# Substitutions in a minibinder against molybdenum cofactor biosynthesis protein B

The target is molybdenum cofactor biosynthesis protein B.

Target sequence: MSQVSTEFIPTRIAILTVSNRRGEEDDTSGHYLRDSAQEAGHHVVDKAIVKENRYAIRAQVSAWIASDDVQVVLITGGTGLTEGDQAPEALLPLFDREVEGFGEVFRMLSFEEIGTSTLQSRAVAGVANKTLIFAMPGSTKACRTAWENIIAPQLDARTRPCNFHPHLKK

Starting binder sequence: SKFLRAILARLKAIRDRLSDLAVAYWRRKDSSPEAAALLEQTTATIPSVNAVIRAVKQLIREAEGGVSDAELNDMPPSN

The predicted pose of the binder on its target:
């Protein structure tokens, strides 16, 4: 019975940047997530940039949810409180089960860095069709906070007492 | 150092290509014993490439001073 592995097990990750302004060359947070995931030993199998539009976000993420190739989706951007920030609204209807603790832990860590401004920083996570999805703010600093402290440990099959590997596609 | 940065970019390209190969082998592992063996070899090799990448990043930080990990992490691979 292998709930926790003794060895690292790579995951297959897709990365989405939500931005009206960023292109491939200046997608700093998307590049950070890709390089960090690959340096940890995971495989980044797709990367995209979509506009700040809930239907564009939903279309791309739904394609990855349906795909056998994608176990994890990392989404940066679109999580604030402005009218253009639509990532949580795009994603919440897709989840089979929300991982509410992600936003809670993210804001706990972010509070140490930016104080009460973290109230305006949304972060959501969930599982859909055994695809694990994390959405985080669009700054590289926010991505580092989420990746280093939460996501990387939980994507490591060796993490005790538990990690997210049992919840992923084959 | 411009030379060390060129090396880092090429190492990232190698890592990315190995990662792409591992995914391709994974897709065929159940129907091809050869693909399963190559997946195992590729998976075992990637940590060594990542160790070299980390070492080169450290050399750049020592040589250039003031260079952040974020800057080196943001560098694209080069063919």
């Amino acid at each position: 019975m292998s709930q926790v592995s003794t060895e690292f097990i790579p995951t297959r990750i897709a990365i989405l940047t939500v931005s009206n302004r960023r292109g491939e060359e200046d997608d700093t947070s998307g590049h950070y997530l890709r390089d960090s995931a690959q340096e940890a030993g995971h495989h980044v199998v797709d990367k995209a940039i979509v506009k700040e539009n809930r239907y564009a976000i939903r279309a791309q993420v739904s394609a990855w949810i349906a795909s056998d190739d994608v176990q994890v989706v990392l989404i940066t951007g679109g999580t604030g409180l402005t009218e253009g920030d639509q990532a949580p609204e795009a994603l919440l209807p897709l989840f089979d089960r929300e991982v509410e603790g992600f936003g809670e832990v993210f804001r706990m860590l972010s509070f140490e860095e930016i104080g009460t401004s973290t109230l305006q920083s949304r972060a959501v996570a969930g599982v859909a069709n055994k695809t694990l999805i994390f959405a985080m703010p669009g700054s590289t600093k926010a991505c580092r906070t989420a990746w280093e402290n939460i996501i990387a440990p939980q994507l490591d099959a060796r993490t005790r007492p538990c990690n997210f590997h049992p919840h992923l596609k084959k | 150092s411009k030379f060390l940065r060129a090396i880092l970019a090429r190492l990232k390209a190698i890592r990315d290509r190995l990662s792409d190969l591992a995914v391709a082998y994974w897709r065929r592992k159940d129907s091809s014993p050869e693909a399963a063996a190559l997946l195992e070899q590729t998976t075992a090799t990637i940590p060594s490439v990542n160790a070299v990448i980390r070492a080169v990043k450290q050399l750049i930080r020592e040589a250039e001073g003031g260079v952040s990990d974020a800057e080196l992490n943001d560098m694209p691979p080069s063919n």

All structures and effects on binding described here are predicted by a model, and none is measured in the lab.

## Variant 1: L39Y

L39Y, in the binder's second helix, is favored by the calculation over the starting design. Leu39 has no lasting contact with the target, while the longer tyrosine just reaches the target's His43. Binder Thr43 also gains a hydrogen bond to that histidine, and binder Trp26 settles against target Asp69, so the benefit may be partly indirect. This variant becomes the running best.

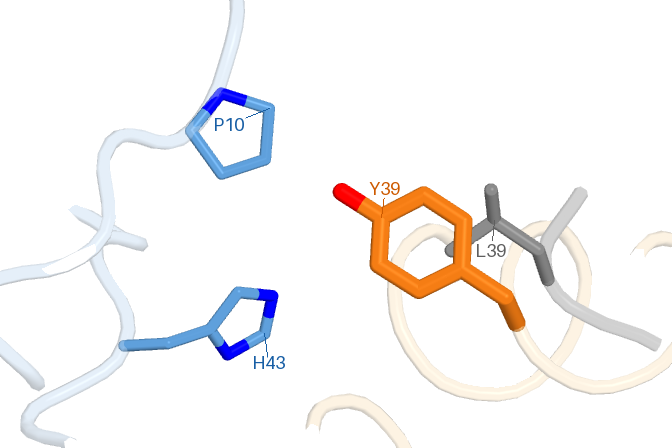
L39Y near target Pro10 and His43, with the old side chain in gray, the new one in orange and target residues in blue. In every panel, a dashed line is a polar contact in that particular model; the text goes by what most predictions agree on, which may be fewer bonds.

## Variant 2: R15E

The calculation strongly disfavors R15E, in the first helix. Binder Arg15 forms a salt bridge with target Asp35 and lies against target Gln38. Glutamate keeps the Gln38 contact but brings a negative charge toward an acidic patch, a likely source of the penalty. The binder also loses the salt bridge from Lys12 to Asp35 and the hydrogen bonds from Ser19 and Thr43 to target His43. Arg15 stays.

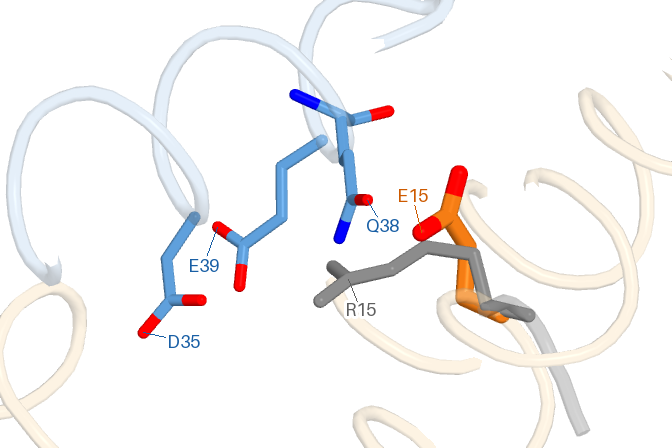
R15E beside target Asp35, Gln38 and Glu39.

## Variant 3: R15Y

R15Y, at the same position, is disfavored. The tyrosine rests on target Asp35 and hydrogen bonds to its backbone, but a neutral ring cannot replace the salt bridge. The binder shifts, its Lys12 loses Asp35, and its Asp16 ends up near that same negative charge. Filling the space is apparently not enough, and the substitution is dropped.

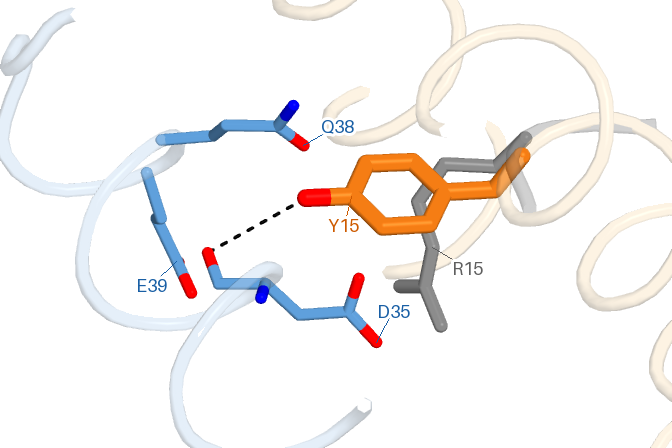
R15Y with target Asp35, Gln38 and Glu39, the old binder overlaid on the new pose.

## Variant 4: R17E and N73D

Combining R17E in the first helix with N73D in the third leaves the prediction about level with the running best. Binder position 17 makes no consistent contact with either side chain. Asn73 only grazes target Tyr32, Asp35 and Glu39, whereas aspartate forms a salt bridge with target Arg144 while approaching target Glu39 and Glu148. Attraction and repulsion may roughly cancel. Neither substitution is kept.

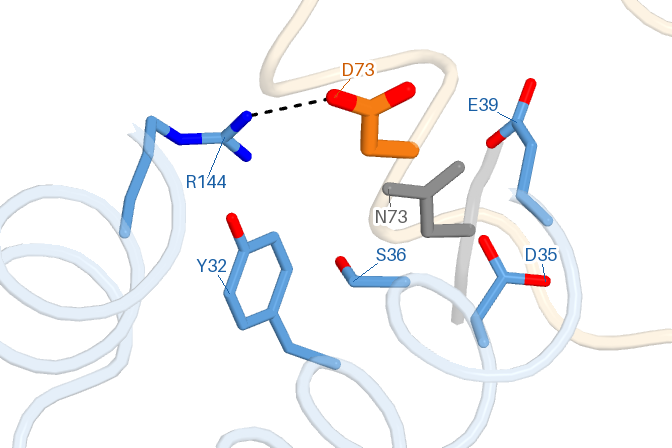
N73D among target Tyr32, Asp35, Ser36, Glu39 and Arg144.

## Variant 5: A22G

A22G, in the first helix, is heavily disfavored by the calculation. Binder Ala22 only brushes target His43, yet with glycine there the model cannot place the binder reliably. So light a contact hardly explains the size of the effect. Glycine's flexibility tends to destabilize helices, and it may weaken one that carries much of this interface. Alanine is retained.

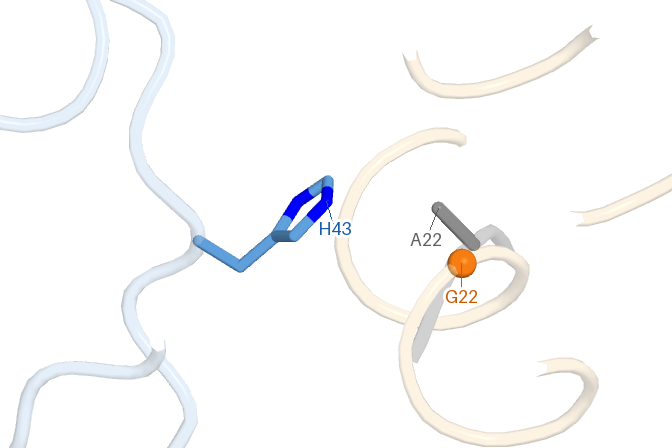
A22G next to target His43.

## Variant 6: T43D and M75E

The calculation is essentially indifferent to T43D, in the second helix, paired with M75E, in the binder's closing loop. Aspartate hydrogen bonds to target His43 as threonine does, and position 75 has no settled partner before or after. Binder Ser19 loses its own bond to His43, with no clear net cost. The running best is unchanged.

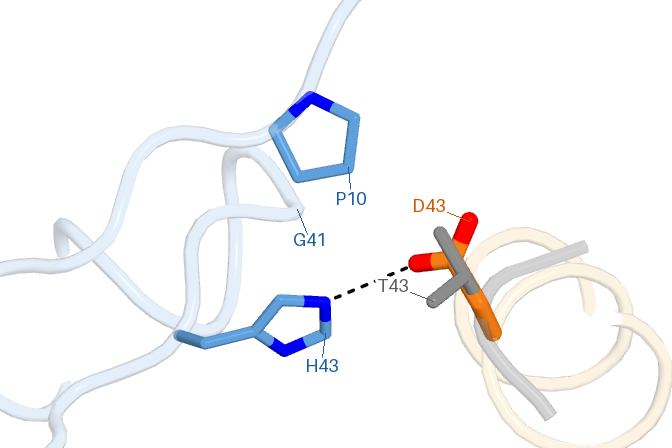
T43D with target Pro10, Gly41 and His43.

## Variant 7: Y25L and Y39L

Together, Y25L in the first helix and Y39L in the second are disfavored. Neither residue at binder position 25 engages the target steadily. Restoring Leu39 removes the light touch on target His43, and binder Thr43 loses its hydrogen bond there, although binder Ala22 now sits against the histidine. Variant 1 makes position 39 the likelier cause, but a cost from Y25L cannot be excluded. Both tyrosines stay.

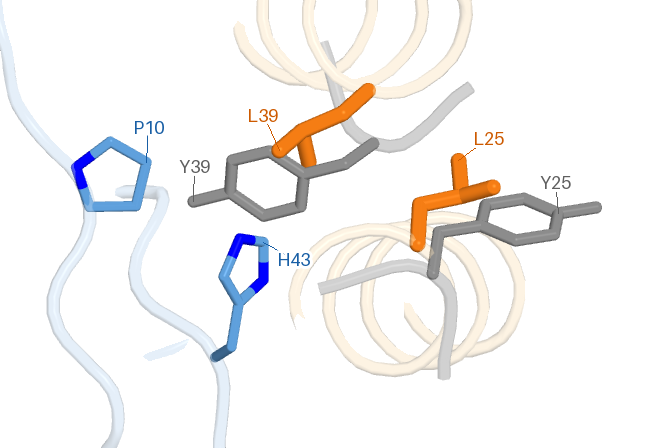
Y39L and Y25L, shown with target Pro10 and His43.

## Variant 8: N73D

On its own, N73D is neither favored nor disfavored. The binder's new aspartate again pairs with target Arg144 and again lies close to target Glu39. As in variant 4, a salt bridge seems to buy little when it comes with a like-charged neighbor. Asn73 remains.

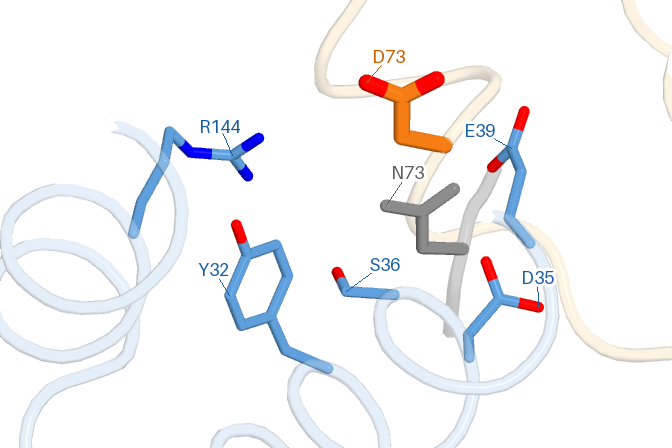
N73D alone, surrounded by target Tyr32, Asp35, Ser36, Glu39 and Arg144.

## Variant 9: R15K

R15K is disfavored by the calculation. Where arginine bridges to target Asp35 and leans on Gln38, lysine pairs with target Glu39, and the binder adopts a different pose. Positive charge alone therefore seems insufficient. Arginine's longer reach and broad guanidinium group probably matter too, and it is kept.

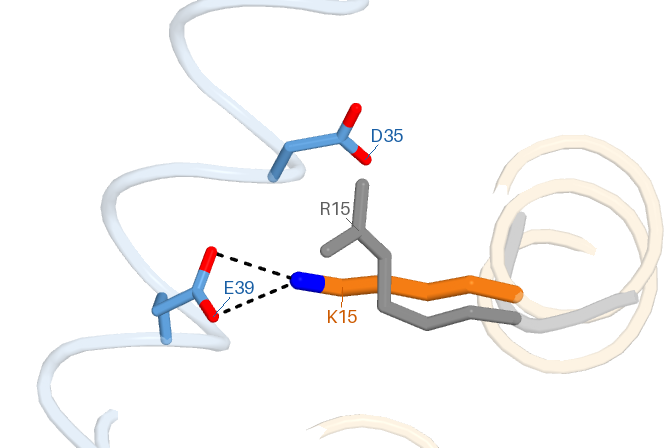
R15K with target Asp35 and Glu39, the old binder superimposed on the new pose.

## Variant 10: D16Y and R54N

The calculation disfavors D16Y in the first helix combined with R54N in the second. Binder Asp16 makes a salt bridge with target Arg34, while tyrosine only skims Arg34 and Gln38. Binder position 54 stays in marginal contact with target Glu39. The lost bridge is a plausible cause, but so is removing a positive charge near Glu39, and this variant cannot separate them. Both substitutions are discarded.

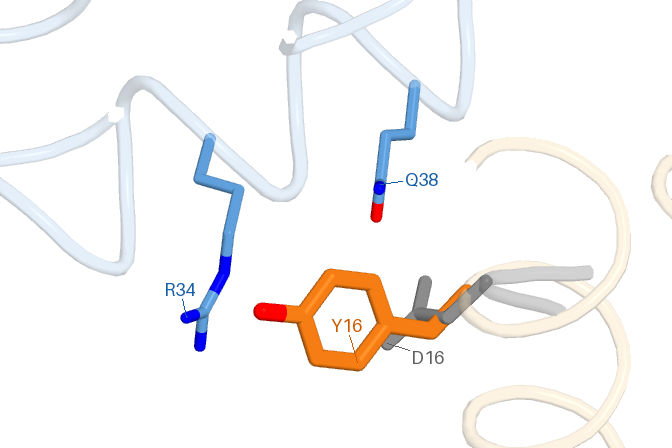
D16Y facing target Arg34 and Gln38.

## Variant 11: R15W and W26E

R15W with W26E, both in the first helix, is strongly disfavored. No dependable pose emerges, so only the old contacts can be read: binder Arg15 with target Asp35 and Gln38, and binder Trp26 against target Arg12 and Asp69. The pair removes a positive charge at one site and swaps a broad ring for an acid near Asp69 at the other. Either could hurt, and neither is carried forward.

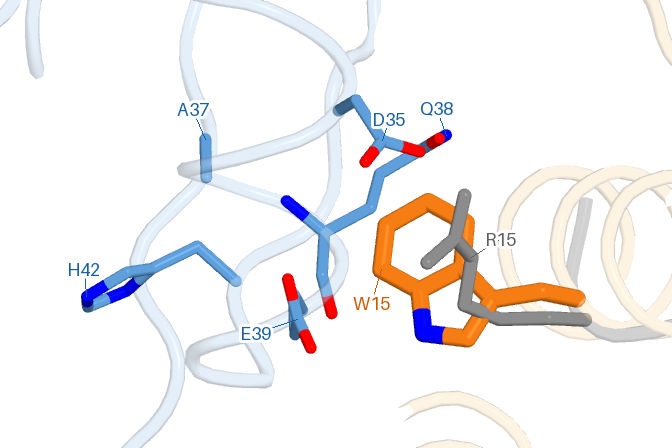
R15W laid onto the earlier design's pose, with target Asp35, Ala37, Gln38, Glu39 and His42.

## Variant 12: W26Y

W26Y is disfavored relative to the running best. Tyrosine still lies against target Arg12 and Asp69 and adds a hydrogen bond to Arg12, while binder Asp74 gains a salt bridge with target Arg144. These contacts do not explain the result, though tryptophan's larger ring may cover the site better. Trp26 stays.

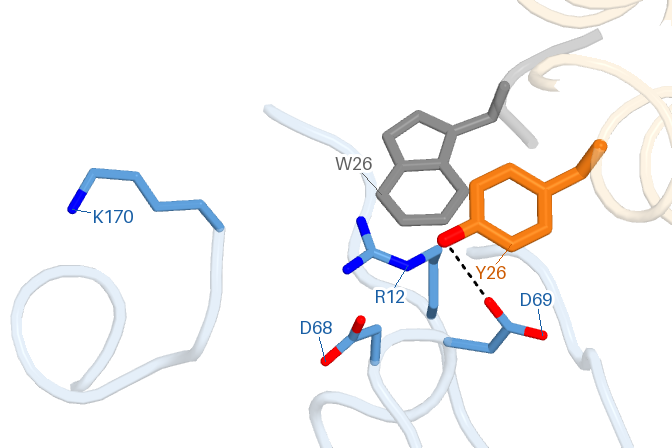
W26Y among target Arg12, Asp68, Asp69 and Lys170.

## Variant 13: R27Y and A70Q

R27Y in the first helix plus A70Q in the third is disfavored by a wide margin, and the binder's placement becomes uncertain. In the running best, Arg27 lies along target Asp69 and forms a salt bridge with it, and Ala70 sits against target Arg144. Tyrosine gives up the charge, and glutamine may be too bulky for alanine's place. The blame cannot be divided, and both are dropped.

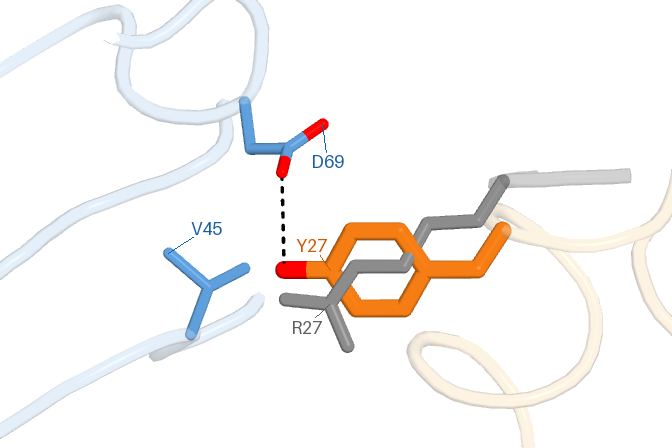
R27Y near target Val45 and Asp69.

## Variant 14: S19N

S19N, in the first helix, is strongly favored by the calculation. Serine hydrogen bonds to target His43, whereas asparagine fits against target Gln38 and Val44 and bonds to the Val44 backbone. The longer amide probably helps by reaching main-chain atoms, which offer a less mobile partner than a side chain.

Contacts with target His43 rearrange as well: binder Tyr39 now rests on it and hydrogen bonds to it, while binder Val23 loses its packing there and Thr43 its hydrogen bond. Farther away, binder Asn73 meets target Tyr32. This is the new running best, carrying L39Y and S19N.

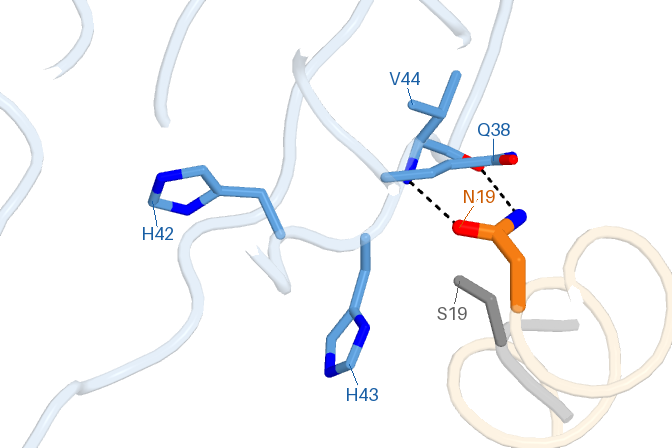
S19N with target Gln38, His42, His43 and Val44.

## Variant 15: I53V

I53V, in the second helix, makes no appreciable difference to the calculation. Both side chains only graze target Glu39, so isoleucine's extra carbon appears to contribute little. The binder keeps Ile53.

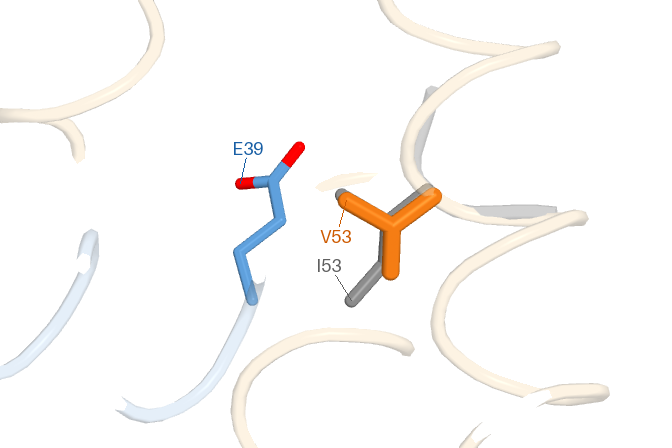
I53V beside target Glu39.

## Variant 16: D16Q and D74A

The calculation favors D16Q in the first helix together with D74A in the third. In the running best, Asp16 hydrogen bonds to target Gln38, and glutamine preserves that bond. Binder Asp74 loosely touches target Thr28, Tyr32 and Thr140, while alanine nestles against Thr28. Binder Asn19 also gains a hydrogen bond to Gln38, and binder Lys12 and Ala70 pack against target Asp35 and Tyr32, respectively.

Shedding negative charge opposite a largely acidic surface may allow a closer fit, though neither substitution is tested alone. Both join the running best.

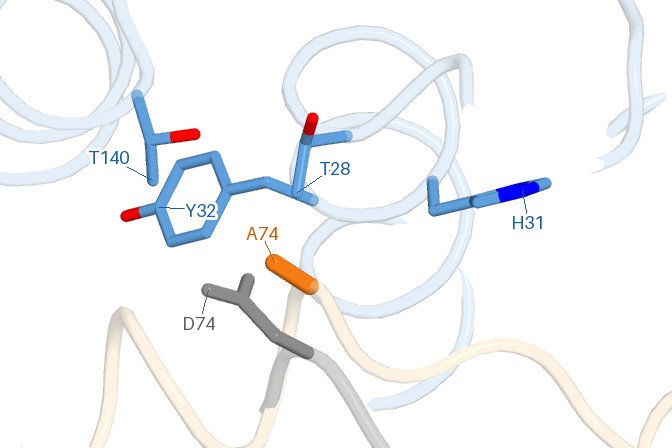
D74A with target Thr28, His31, Tyr32 and Thr140.

## Variant 17: N19L and N73Y

N19L combined with N73Y is sharply disfavored, and the model finds no trustworthy pose. Leucine cannot make the side-chain hydrogen bonds that binder Asn19 forms with target Gln38 and the Val44 backbone. Binder Asn73 by now fits against target Tyr32 and Asp35 and bonds to Ser36, where a tyrosine might be crowded. Either change could be responsible, and both asparagines stay.

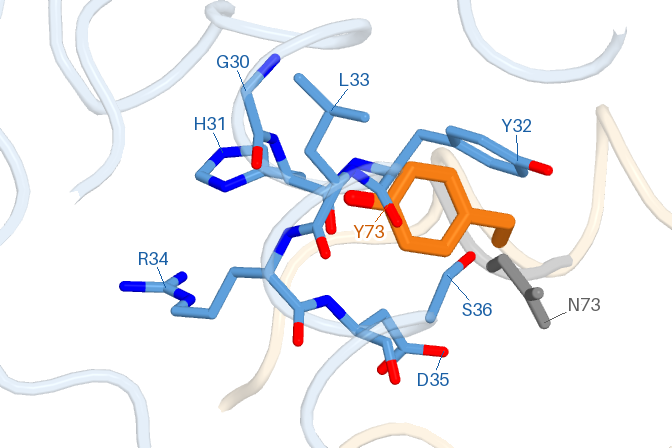
N73Y laid onto the earlier design's pose, along target residues Gly30 through Ser36.

## The final design

The best design overall is variant 16, which carries D16Q, S19N, L39Y and D74A. The calculation strongly favors it over the start and predicts its interface with confidence.

Final binder sequence: SKFLRAILARLKAIRQRLNDLAVAYWRRKDSSPEAAALYEQTTATIPSVNAVIRAVKQLIREAEGGVSDAELNAMPPSN

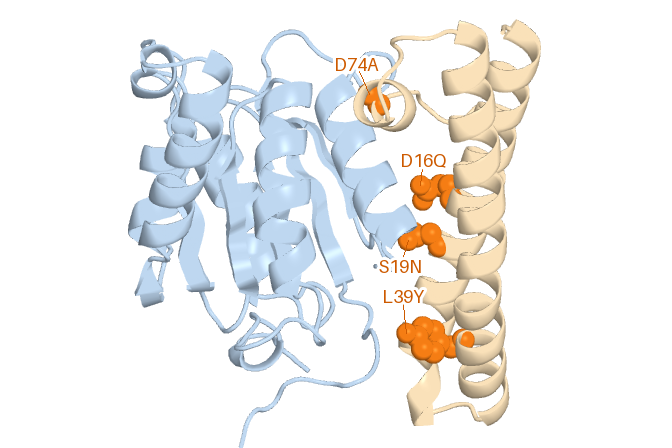
The final complex, with the target in pale blue, the binder in pale orange and side chains that differ from the start as orange spheres.

## What this target wants from a binder

The predictions favor positive side chains facing the target's acids. Binder Lys12, Arg15 and Lys57 cover the helical patch at target Asp35 and Glu39, and binder Arg27 pairs with target Asp69. At position 15, arginine is preferred to every replacement tried, including lysine.

Around target Gln38, neutral amides fit well. Binder Asn19, which reaches the backbone of target Val44, gives the clearest predicted gain from a single substitution. Binder Gln16 bonds to Gln38, and binder Asn50 to the backbone of target Gln38 and Glu39.

Aromatic rings are favored at binder positions 26 and 39: tryptophan against target Arg12 and Asp69, and tyrosine at target His43. Nearby, binder Val23 covers target Val45. The third helix presents compact side chains, Ala70, Asn73 and Ala74, to the surface around target Thr28, Tyr32 and Arg144, although their individual contributions are less certain.

The predictions argue against glycine at binder position 22, an acid at 15 and a smaller ring at 26. Larger residues at 70 and 73, and the loss of Arg27, are suspect but appear only in paired substitutions. An added salt bridge or hydrogen bond does not by itself improve predicted binding, so judge each by the charges around it and the packing it replaces.